Mutations in a minibinder against a BLUF domain-containing protein

The target is a BLUF domain-containing protein from a Rhodobiaceae bacterium.

Target sequence: MTRQERIVYQSHTTLLPDAEVIGSAIDDIVESARRNNERHGLTGALVFSDGMFMQVLEGPAPAVDMAMARIQEDKRHKDIRILRRETIDSRMFPDKPLAFVSAATIREAVMGSGKGFSMDICRLPPDIFAPLLRSLVVPAAMSASSAIKRSA

Starting binder sequence: SYKEELTKVLFDYLKYLVEQIKNEKERKRLMKLRNDLKSKVDKKPENFTLQEIKDKIEDIRVEVQKELQ

A model of the two together, with the target as the first chain:
């Protein structure tokens, strides 16, 4: 079996700070990455917040290498930093070629009522970032295999 | 469950923030507050809604943020 790996990286956008330009570019990035990831057995999740991208990417080591080479050549971001790279036994994002999670969704999930707290999402440690995204995009029934429901 | 998974992440994030506090006395005090809350939630999770957990964590996080300034 090919060694399976997970990486977490961050980067900074090179795009003009115009909401329409940013939104259109993100749509293109997500669609292109989703197709490539599907083709090569990769899964993961991506966030864009405060001018930064941060992504968890999982799959066969050669496919991860190829994807990272392509990511490093993409002119829509710069200053790519790999924060974590590890061998894995299981996926955090099974069946998600790429899950895009908005900053608003993340903030809604973690903030208490009316406290006014700002989280620097794309600067979170990988050990917090990856499980956070997993909890938001992988239904508990799928991740835990709701055996009771399926066996009934 | 979503509640269990997110609760763990929220407590891990709070722990991470407390660990960044330079003032040893305040770091220890706030870590104790976090640990005591986590223990109560872990022992009887049915006594807390997710929103209550988030609110209680946020009360501690506000104090932690003051120490990180």
């Amino acid at each position: 079996m090919t060694r399976q790996e997970r990486i977490v990286y961050q980067s900074h956008t090179t795009l003009l700070p115009d909401a329409e330009v940013i939104g259109s570019a993100i749509d293109d990035i997500v669609e292109s990455a989703r197709r490539n990831n599907e083709r090569h057995g990769l899964t993961g999740a991506l966030v864009f917040s405060d001018g930064m991208f941060m992504q968890v990417l999982e799959g066969p080591a050669p496919a991860v290498d190829m994807a990272m080479a392509r990511i490093q050549e993409d002119k829509r971001h710069k200053d790519i930093r790999i924060l974590r790279r590890e061998t894995i036994d299981s996926r955090m994002f099974p069946d998600k070629p790429l899950a895009f999670v908005s900053a608003a969704t993340i903030r809604e999930a973690v903030m208490g009522s009316g406290k006014g707290f700002s989280m620097d999402i794309c600067r979170l440690p990988p050990d917090i970032f990856a499980p956070l995204l997993r909890s938001l995009v992988v239904p508990a029934a799928m991740s835990a295999s709701s055996a009771i429901k399926r066996s009934a | 469950s979503y509640k269990e998974e997110l609760t763990k992440v929220l407590f891990d994030y709070l722990k991470y923030l407390v660990e960044q506090i330079k003032n040893e006395k305040e770091r220890k005090r706030l870590m104790k507050l976090r640990n005591d809350l986590k223990s109560k939630v872990d022992k009887k999770p049915e006594n807390f809604t997710l929103q209550e957990i988030k609110d209680k964590i946020e009360d501690i996080r506000v104090e932690v943020q003051k120490e990180l300034q």

Every structure and every effect on binding described here is computed, and none is measured.

1. If phenylalanine in place of Val9, glutamine in place of Asp55 and tyrosine in place of Glu58 are engineered into the binder, the target is predicted to find it a far looser partner. On binder helix 1, the larger residue 9 trades target Pro131 for Val110 and Ile128, and binder Tyr2 loses its packing. On helix 3, the hydrogen bonds from both carboxylates to target Gly112 and Ser113 disappear. Either disturbance could be responsible. The starting design remains the parent sequence, the best so far, against which the next variant is judged.

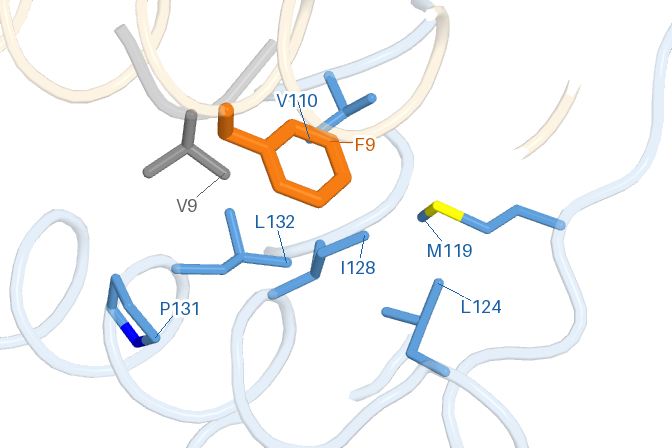
Phenylalanine (new side chain, orange) in place of Val9 (old side chain, gray), with target residues including Val110, Ile128, Pro131 and Leu132 in blue. In every panel, a dashed line is a polar contact in that particular model; a bond that most other predictions lack is treated as absent in the text.

2. What glutamine in place of Leu68 does is boost predicted binding. Neither side chain, at the end of helix 3, keeps a steady hold on the target, and binder Gln65 stops resting against target Phe117, so the contacts do not explain the gain. This variant becomes the parent sequence.

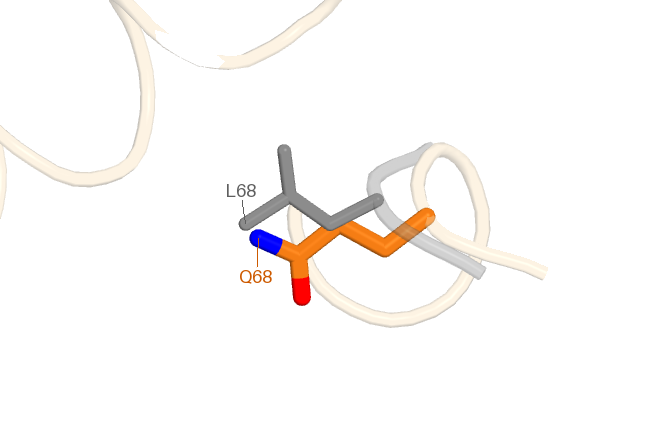
Glutamine in place of Leu68, with no target residue near enough to draw.

3. With phenylalanine in place of Glu5 and aspartate in place of Tyr16, the binder's computed affinity falls steeply. In the parent sequence, Glu5 only grazes target Ser135, whereas Tyr16 lies against target Pro125 and Ile128. The variant cannot be placed reliably on the target. A charge facing that nonpolar pair is a plausible cause, though the mutations are not separated. Both are dropped.

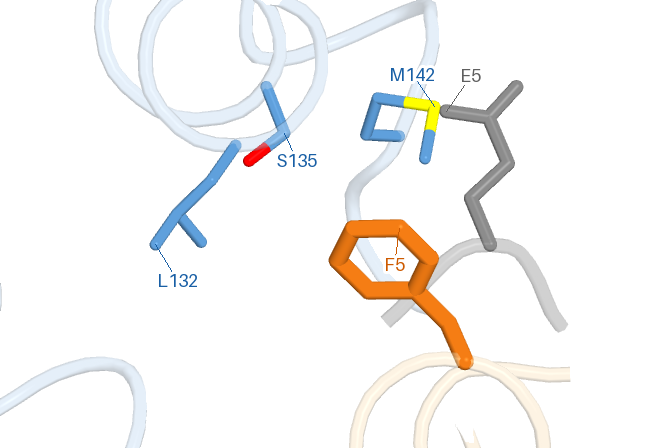
Phenylalanine in place of Glu5, with target Leu132, Ser135 and Met142.

4. Phenylalanine in place of each of Tyr2, Leu10 and Tyr13 renders the modelled binder far less potent at binding. In the parent sequence, these helix 1 residues cover much of the site: Tyr2 meets target Ser135, Leu136 and Pro139, Leu10 meets target Val110, and Tyr13 meets target Phe117, Met119, Leu124 and Ile128. No dependable arrangement emerges for the variant, which is discarded. Lost hydroxyls or added bulk could be the cause.

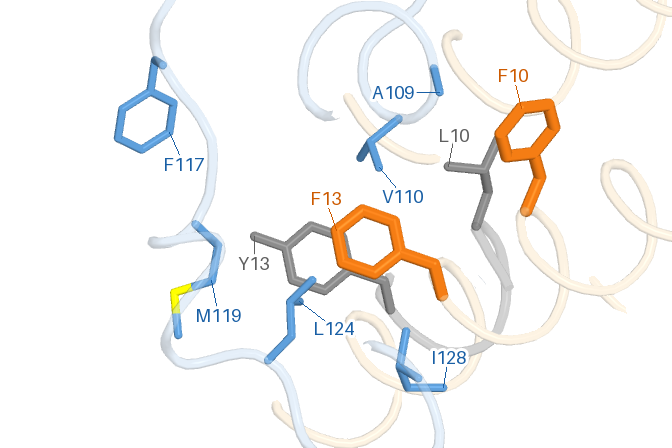
Phenylalanine in place of Tyr13 and Leu10, with target Val110, Phe117, Met119 and neighbours.

5. Once aspartate in place of Glu5 and glycine in place of Gln51 are introduced, the predicted interaction persists essentially unaltered. The shorter acid still brushes target Ser135. Glycine gives up a hydrogen bond from helix 3 to target Ser113, suggesting that this bond is dispensable. The parent sequence is retained.

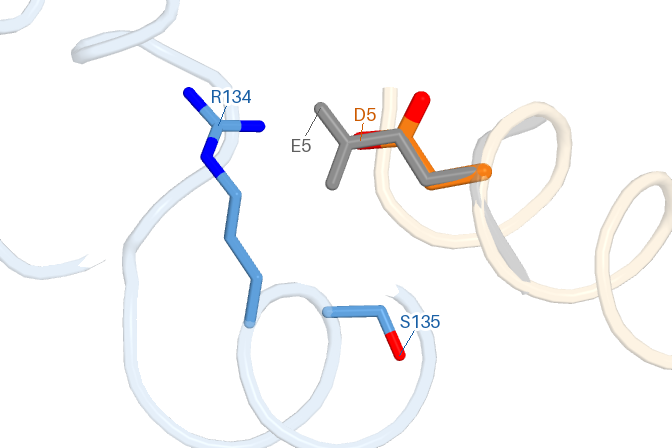
Aspartate in place of Glu5, with target Arg134 and Ser135.

6. If isoleucine is put in place of Leu6, the target is expected to find the binder a looser partner. Leucine, on helix 1, sits against target Ala109, while isoleucine only skims Ala109, Leu132, Ser135 and Leu136. Branching nearer the backbone probably spoils the fit, despite contacts gained by binder Glu5 and Lys54. Leu6 stays.

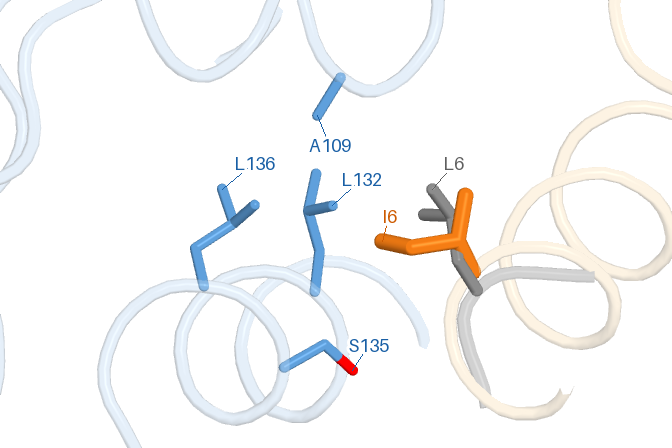
Isoleucine in place of Leu6, with target Ala109, Leu132, Ser135 and Leu136.

7. What tyrosine in place of Leu10, phenylalanine in place of Tyr16 and isoleucine in place of Lys54 do together is sharply reduce predicted binding. The variant's position on the target is uncertain. Isoleucine cannot supply the hydrogen bonds that Lys54 makes to the backbone of target Glu108 and Ala109, and a ring at position 10 may crowd target Val110. None of the mutations is kept.

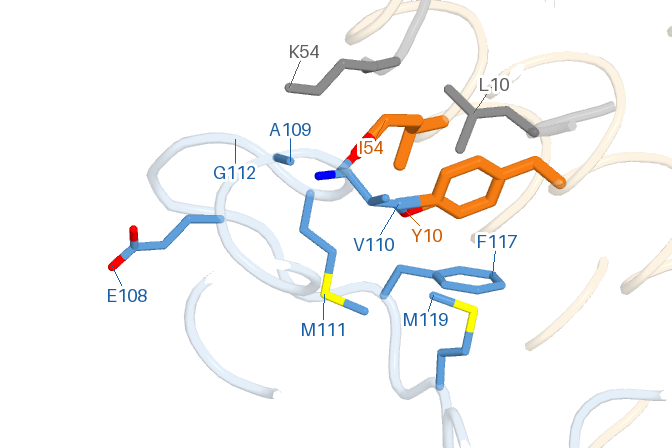
Isoleucine in place of Lys54 and tyrosine in place of Leu10, with target Glu108 to Gly112, Phe117 and Met119.

8. The binder is modified through arginine in place of Glu5, threonine in place of Asp55 and glutamine in place of Arg61, and its computed affinity rises. The long Arg5 lies along target Ser135 and hydrogen-bonds to the Val138 backbone, despite the like charge of target Arg134 nearby. Thr55 loses the bonds to target Ser113, and Gln61 scarcely reaches target Phe117, but binder Gln51, Lys54 and Glu58 gain contacts along target Met111 to Ser113. No single mutation can be credited, and all three enter the parent sequence.

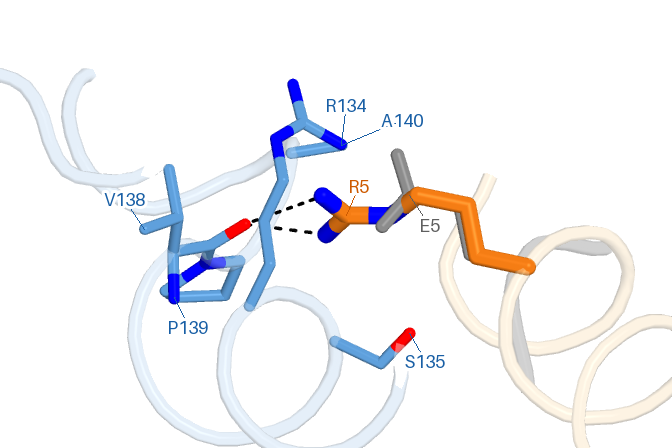
Arginine in place of Glu5, with target Arg134, Ser135 and Val138 to Ala140.

9. Glutamate in place of Arg5, lysine in place of Gln51 and leucine in place of Gln61 render the modelled binder about as potent at binding as before. Hydrogen bonds to the backbone of target Val138, Gly112 and Gly116 are lost, while Leu61 settles against target Phe117 and binder Glu58 engages target Lys115. Gains and losses may cancel. The parent sequence is unchanged.

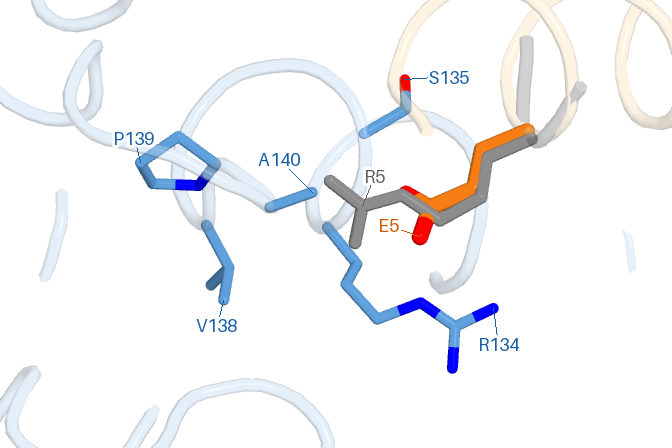
Glutamate in place of Arg5, with target Arg134, Ser135 and Val138 to Ala140.

10. Once phenylalanine is introduced in place of Leu10, the predicted interaction weakens greatly. The ring keeps the contact with target Val110 and adds Phe117, so the contacts alone do not explain the loss. Strain from its bulk is one possibility, consistent with variants 4 and 7, which also carry a ring here. Leu10 stays.

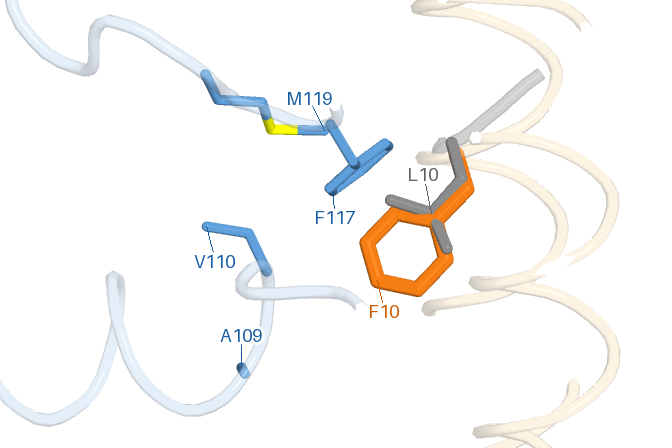
Phenylalanine in place of Leu10, with target Ala109, Val110, Phe117 and Met119.

11. If phenylalanine in place of Leu30 and leucine in place of Gln61 are engineered into the binder, the target is predicted to find it a tighter partner. Leu61 gives target Phe117 a nonpolar surface that glutamine hardly offers, and binder Tyr13 regains that ring. Binder Gln51 and Thr55 take over from Glu58 in bonding to target Ser113. Position 30, on helix 2, has no lasting target contact but might act through the fold, so the credit cannot be divided. Both mutations join the parent sequence.

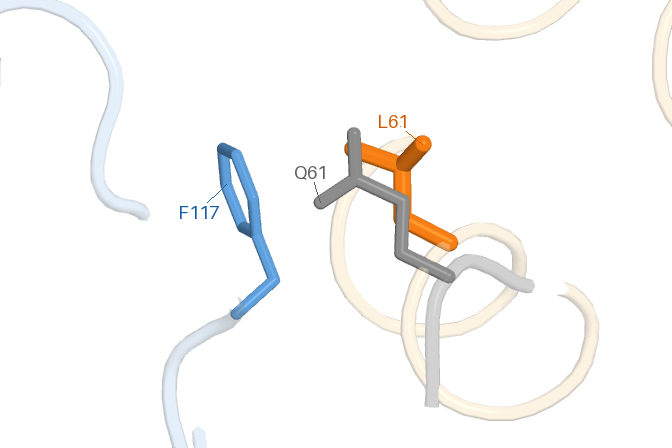
Leucine in place of Gln61, with target Phe117.

12. What aspartate in place of both Arg5 and Thr55 does is leave predicted binding about as it was. Asp5 forfeits the contacts with target Val138 and Ala140, but removes the like charge beside Arg134. Asp55 bonds to both the backbone and side chain of target Ser113, where threonine holds only the backbone. The exchange appears even, and the parent sequence stands.

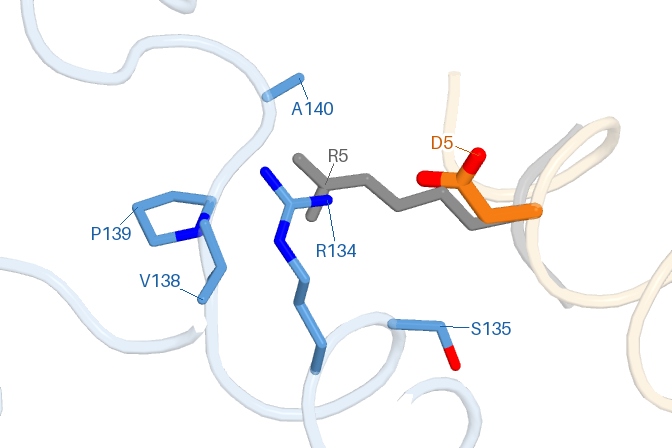
Aspartate in place of Arg5, with target Arg134, Ser135 and Val138 to Ala140.

13. The binder is modified through lysine in place of Arg5, phenylalanine in place of Tyr16 and arginine in place of Gln65, and its computed affinity falls sharply. Lys5 remains a positive charge near target Arg134, without arginine's compensating contacts. Phe16 still covers target Pro125 and Ile128, while Arg65 swaps a hydrogen bond to the target's Ser118 backbone for contact with Phe117. Other helix 3 hydrogen bonds shift too, leaving several possible causes. The variant is set aside.

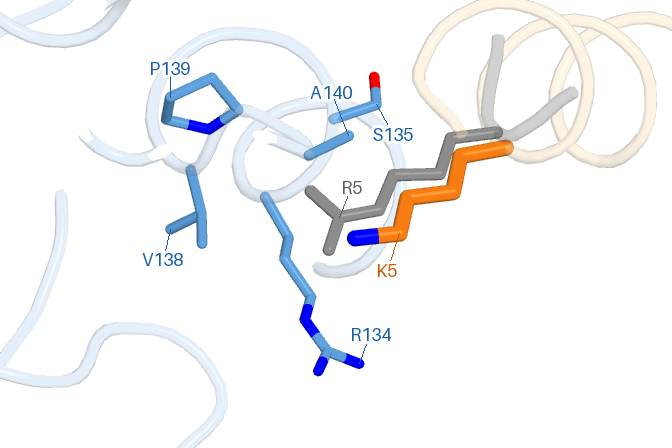
Lysine in place of Arg5, with target Arg134, Ser135 and Val138 to Ala140.

14. Methionine in place of Lys54 renders the modelled binder far less potent at binding. Lysine lays its chain along target Ala109, Val110 and Met111 and hydrogen-bonds to the backbone of Ala109 and Met111. Methionine has similar reach but no amino group, and the variant finds no trustworthy placement. Those bonds therefore seem to anchor helix 3, in keeping with variant 7. Lys54 stays.

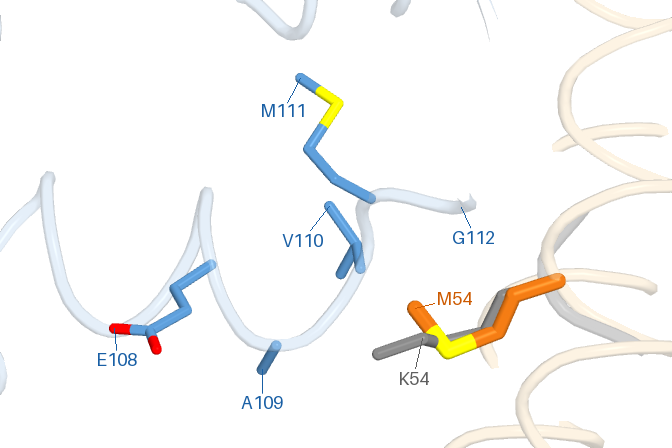
Methionine in place of Lys54, laid onto the parent sequence's pose, with target Glu108 to Gly112.

15. Once arginine in place of Tyr2, glutamine in place of Glu58 and methionine in place of Leu61 are introduced, the predicted interaction weakens greatly. Arg2 leaves target Leu136 for Ala140 and the Ser135 backbone, and Met61 still meets target Phe117. Glu58 bonds to the backbone of target Gly112, Gly114 and Gly116, whereas Gln58 holds only Met111. A carboxylate probably gathers this loop's NH groups better than an amide can, though that mutation is not isolated. The parent sequence is retained.

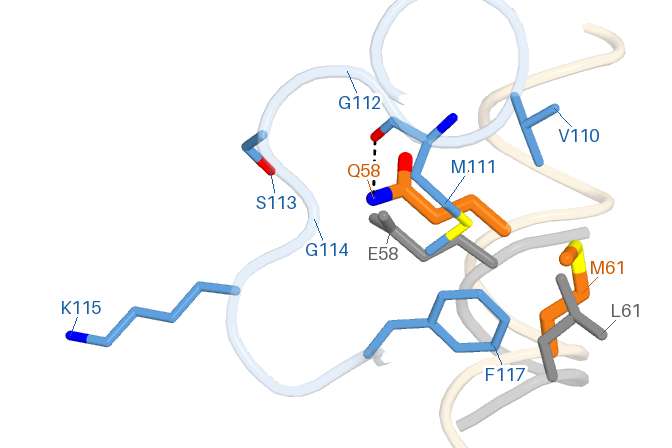
Glutamine in place of Glu58 and methionine in place of Leu61, with target Val110 to Lys115 and Phe117.

16. If leucine is put in place of Tyr2, the target is expected to find the binder a looser partner. The ring at the start of helix 1 spans target Ser135 and Leu136, while leucine merely grazes Ser135. Hydrogen bonds from helix 3 also rearrange. The smaller side chain probably covers too little surface, and Tyr2 stays.

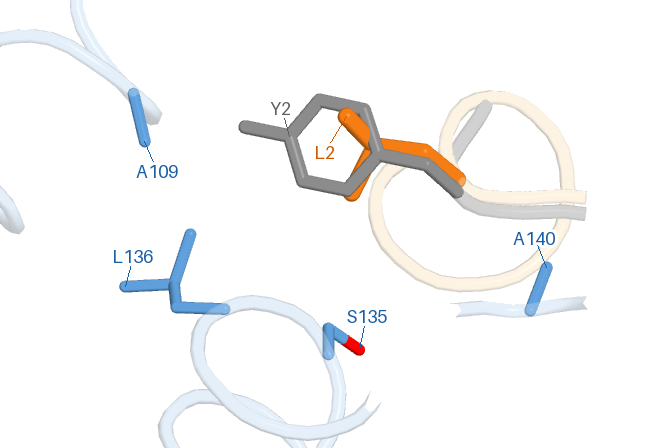
Leucine in place of Tyr2, with target Ala109, Ser135, Leu136 and Ala140.

The best design is variant 11, which differs from the start by carrying Arg5, Phe30, Thr55, Leu61 and Gln68. It is predicted to bind far better than the starting design, and its interface is modelled with confidence.

Final binder sequence: SYKERLTKVLFDYLKYLVEQIKNEKERKRFMKLRNDLKSKVDKKPENFTLQEIKTKIEDILVEVQKEQQ

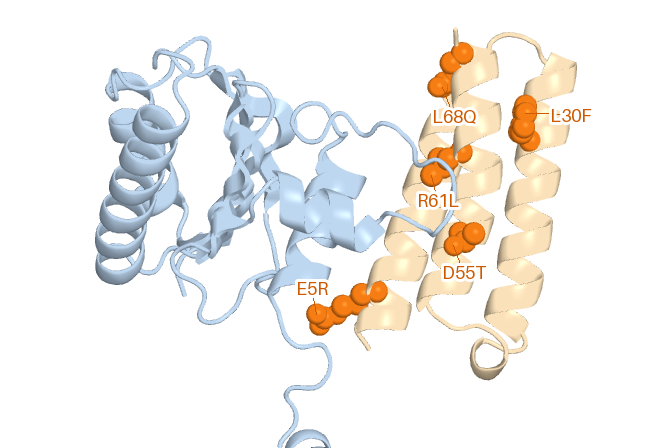
The final complex, with the target pale blue, the binder pale orange and side chains that differ from the start as orange spheres.

On binder helix 1, the predictions favor a closely fitted, largely nonpolar face. Tyr2 covers target Ser135 and Leu136, Val9 meets target Pro131 and Leu132, and Leu10 meets target Val110. Tyr13 lies among target Phe117, Met119, Leu124 and Ile128, and Tyr16 rests on target Pro125 and Ile128. Position 5 accepts arginine or an acid in the combinations tried.

On helix 3, they favor charged side chains that hydrogen-bond to the target's backbone, Lys54 for Ala109 and Met111 and Glu58 for the glycine-rich loop, with a nonpolar Leu61 against target Phe117. Positions 51 and 55 appear more tolerant.

The clearest things to avoid, each predicted to weaken binding on its own, are phenylalanine at 10, methionine at 54, isoleucine at 6 and leucine at 2. Replacing Val9, Tyr13, Tyr16, Glu58 or Gln65 also calls for caution, although that evidence comes only from combined mutations.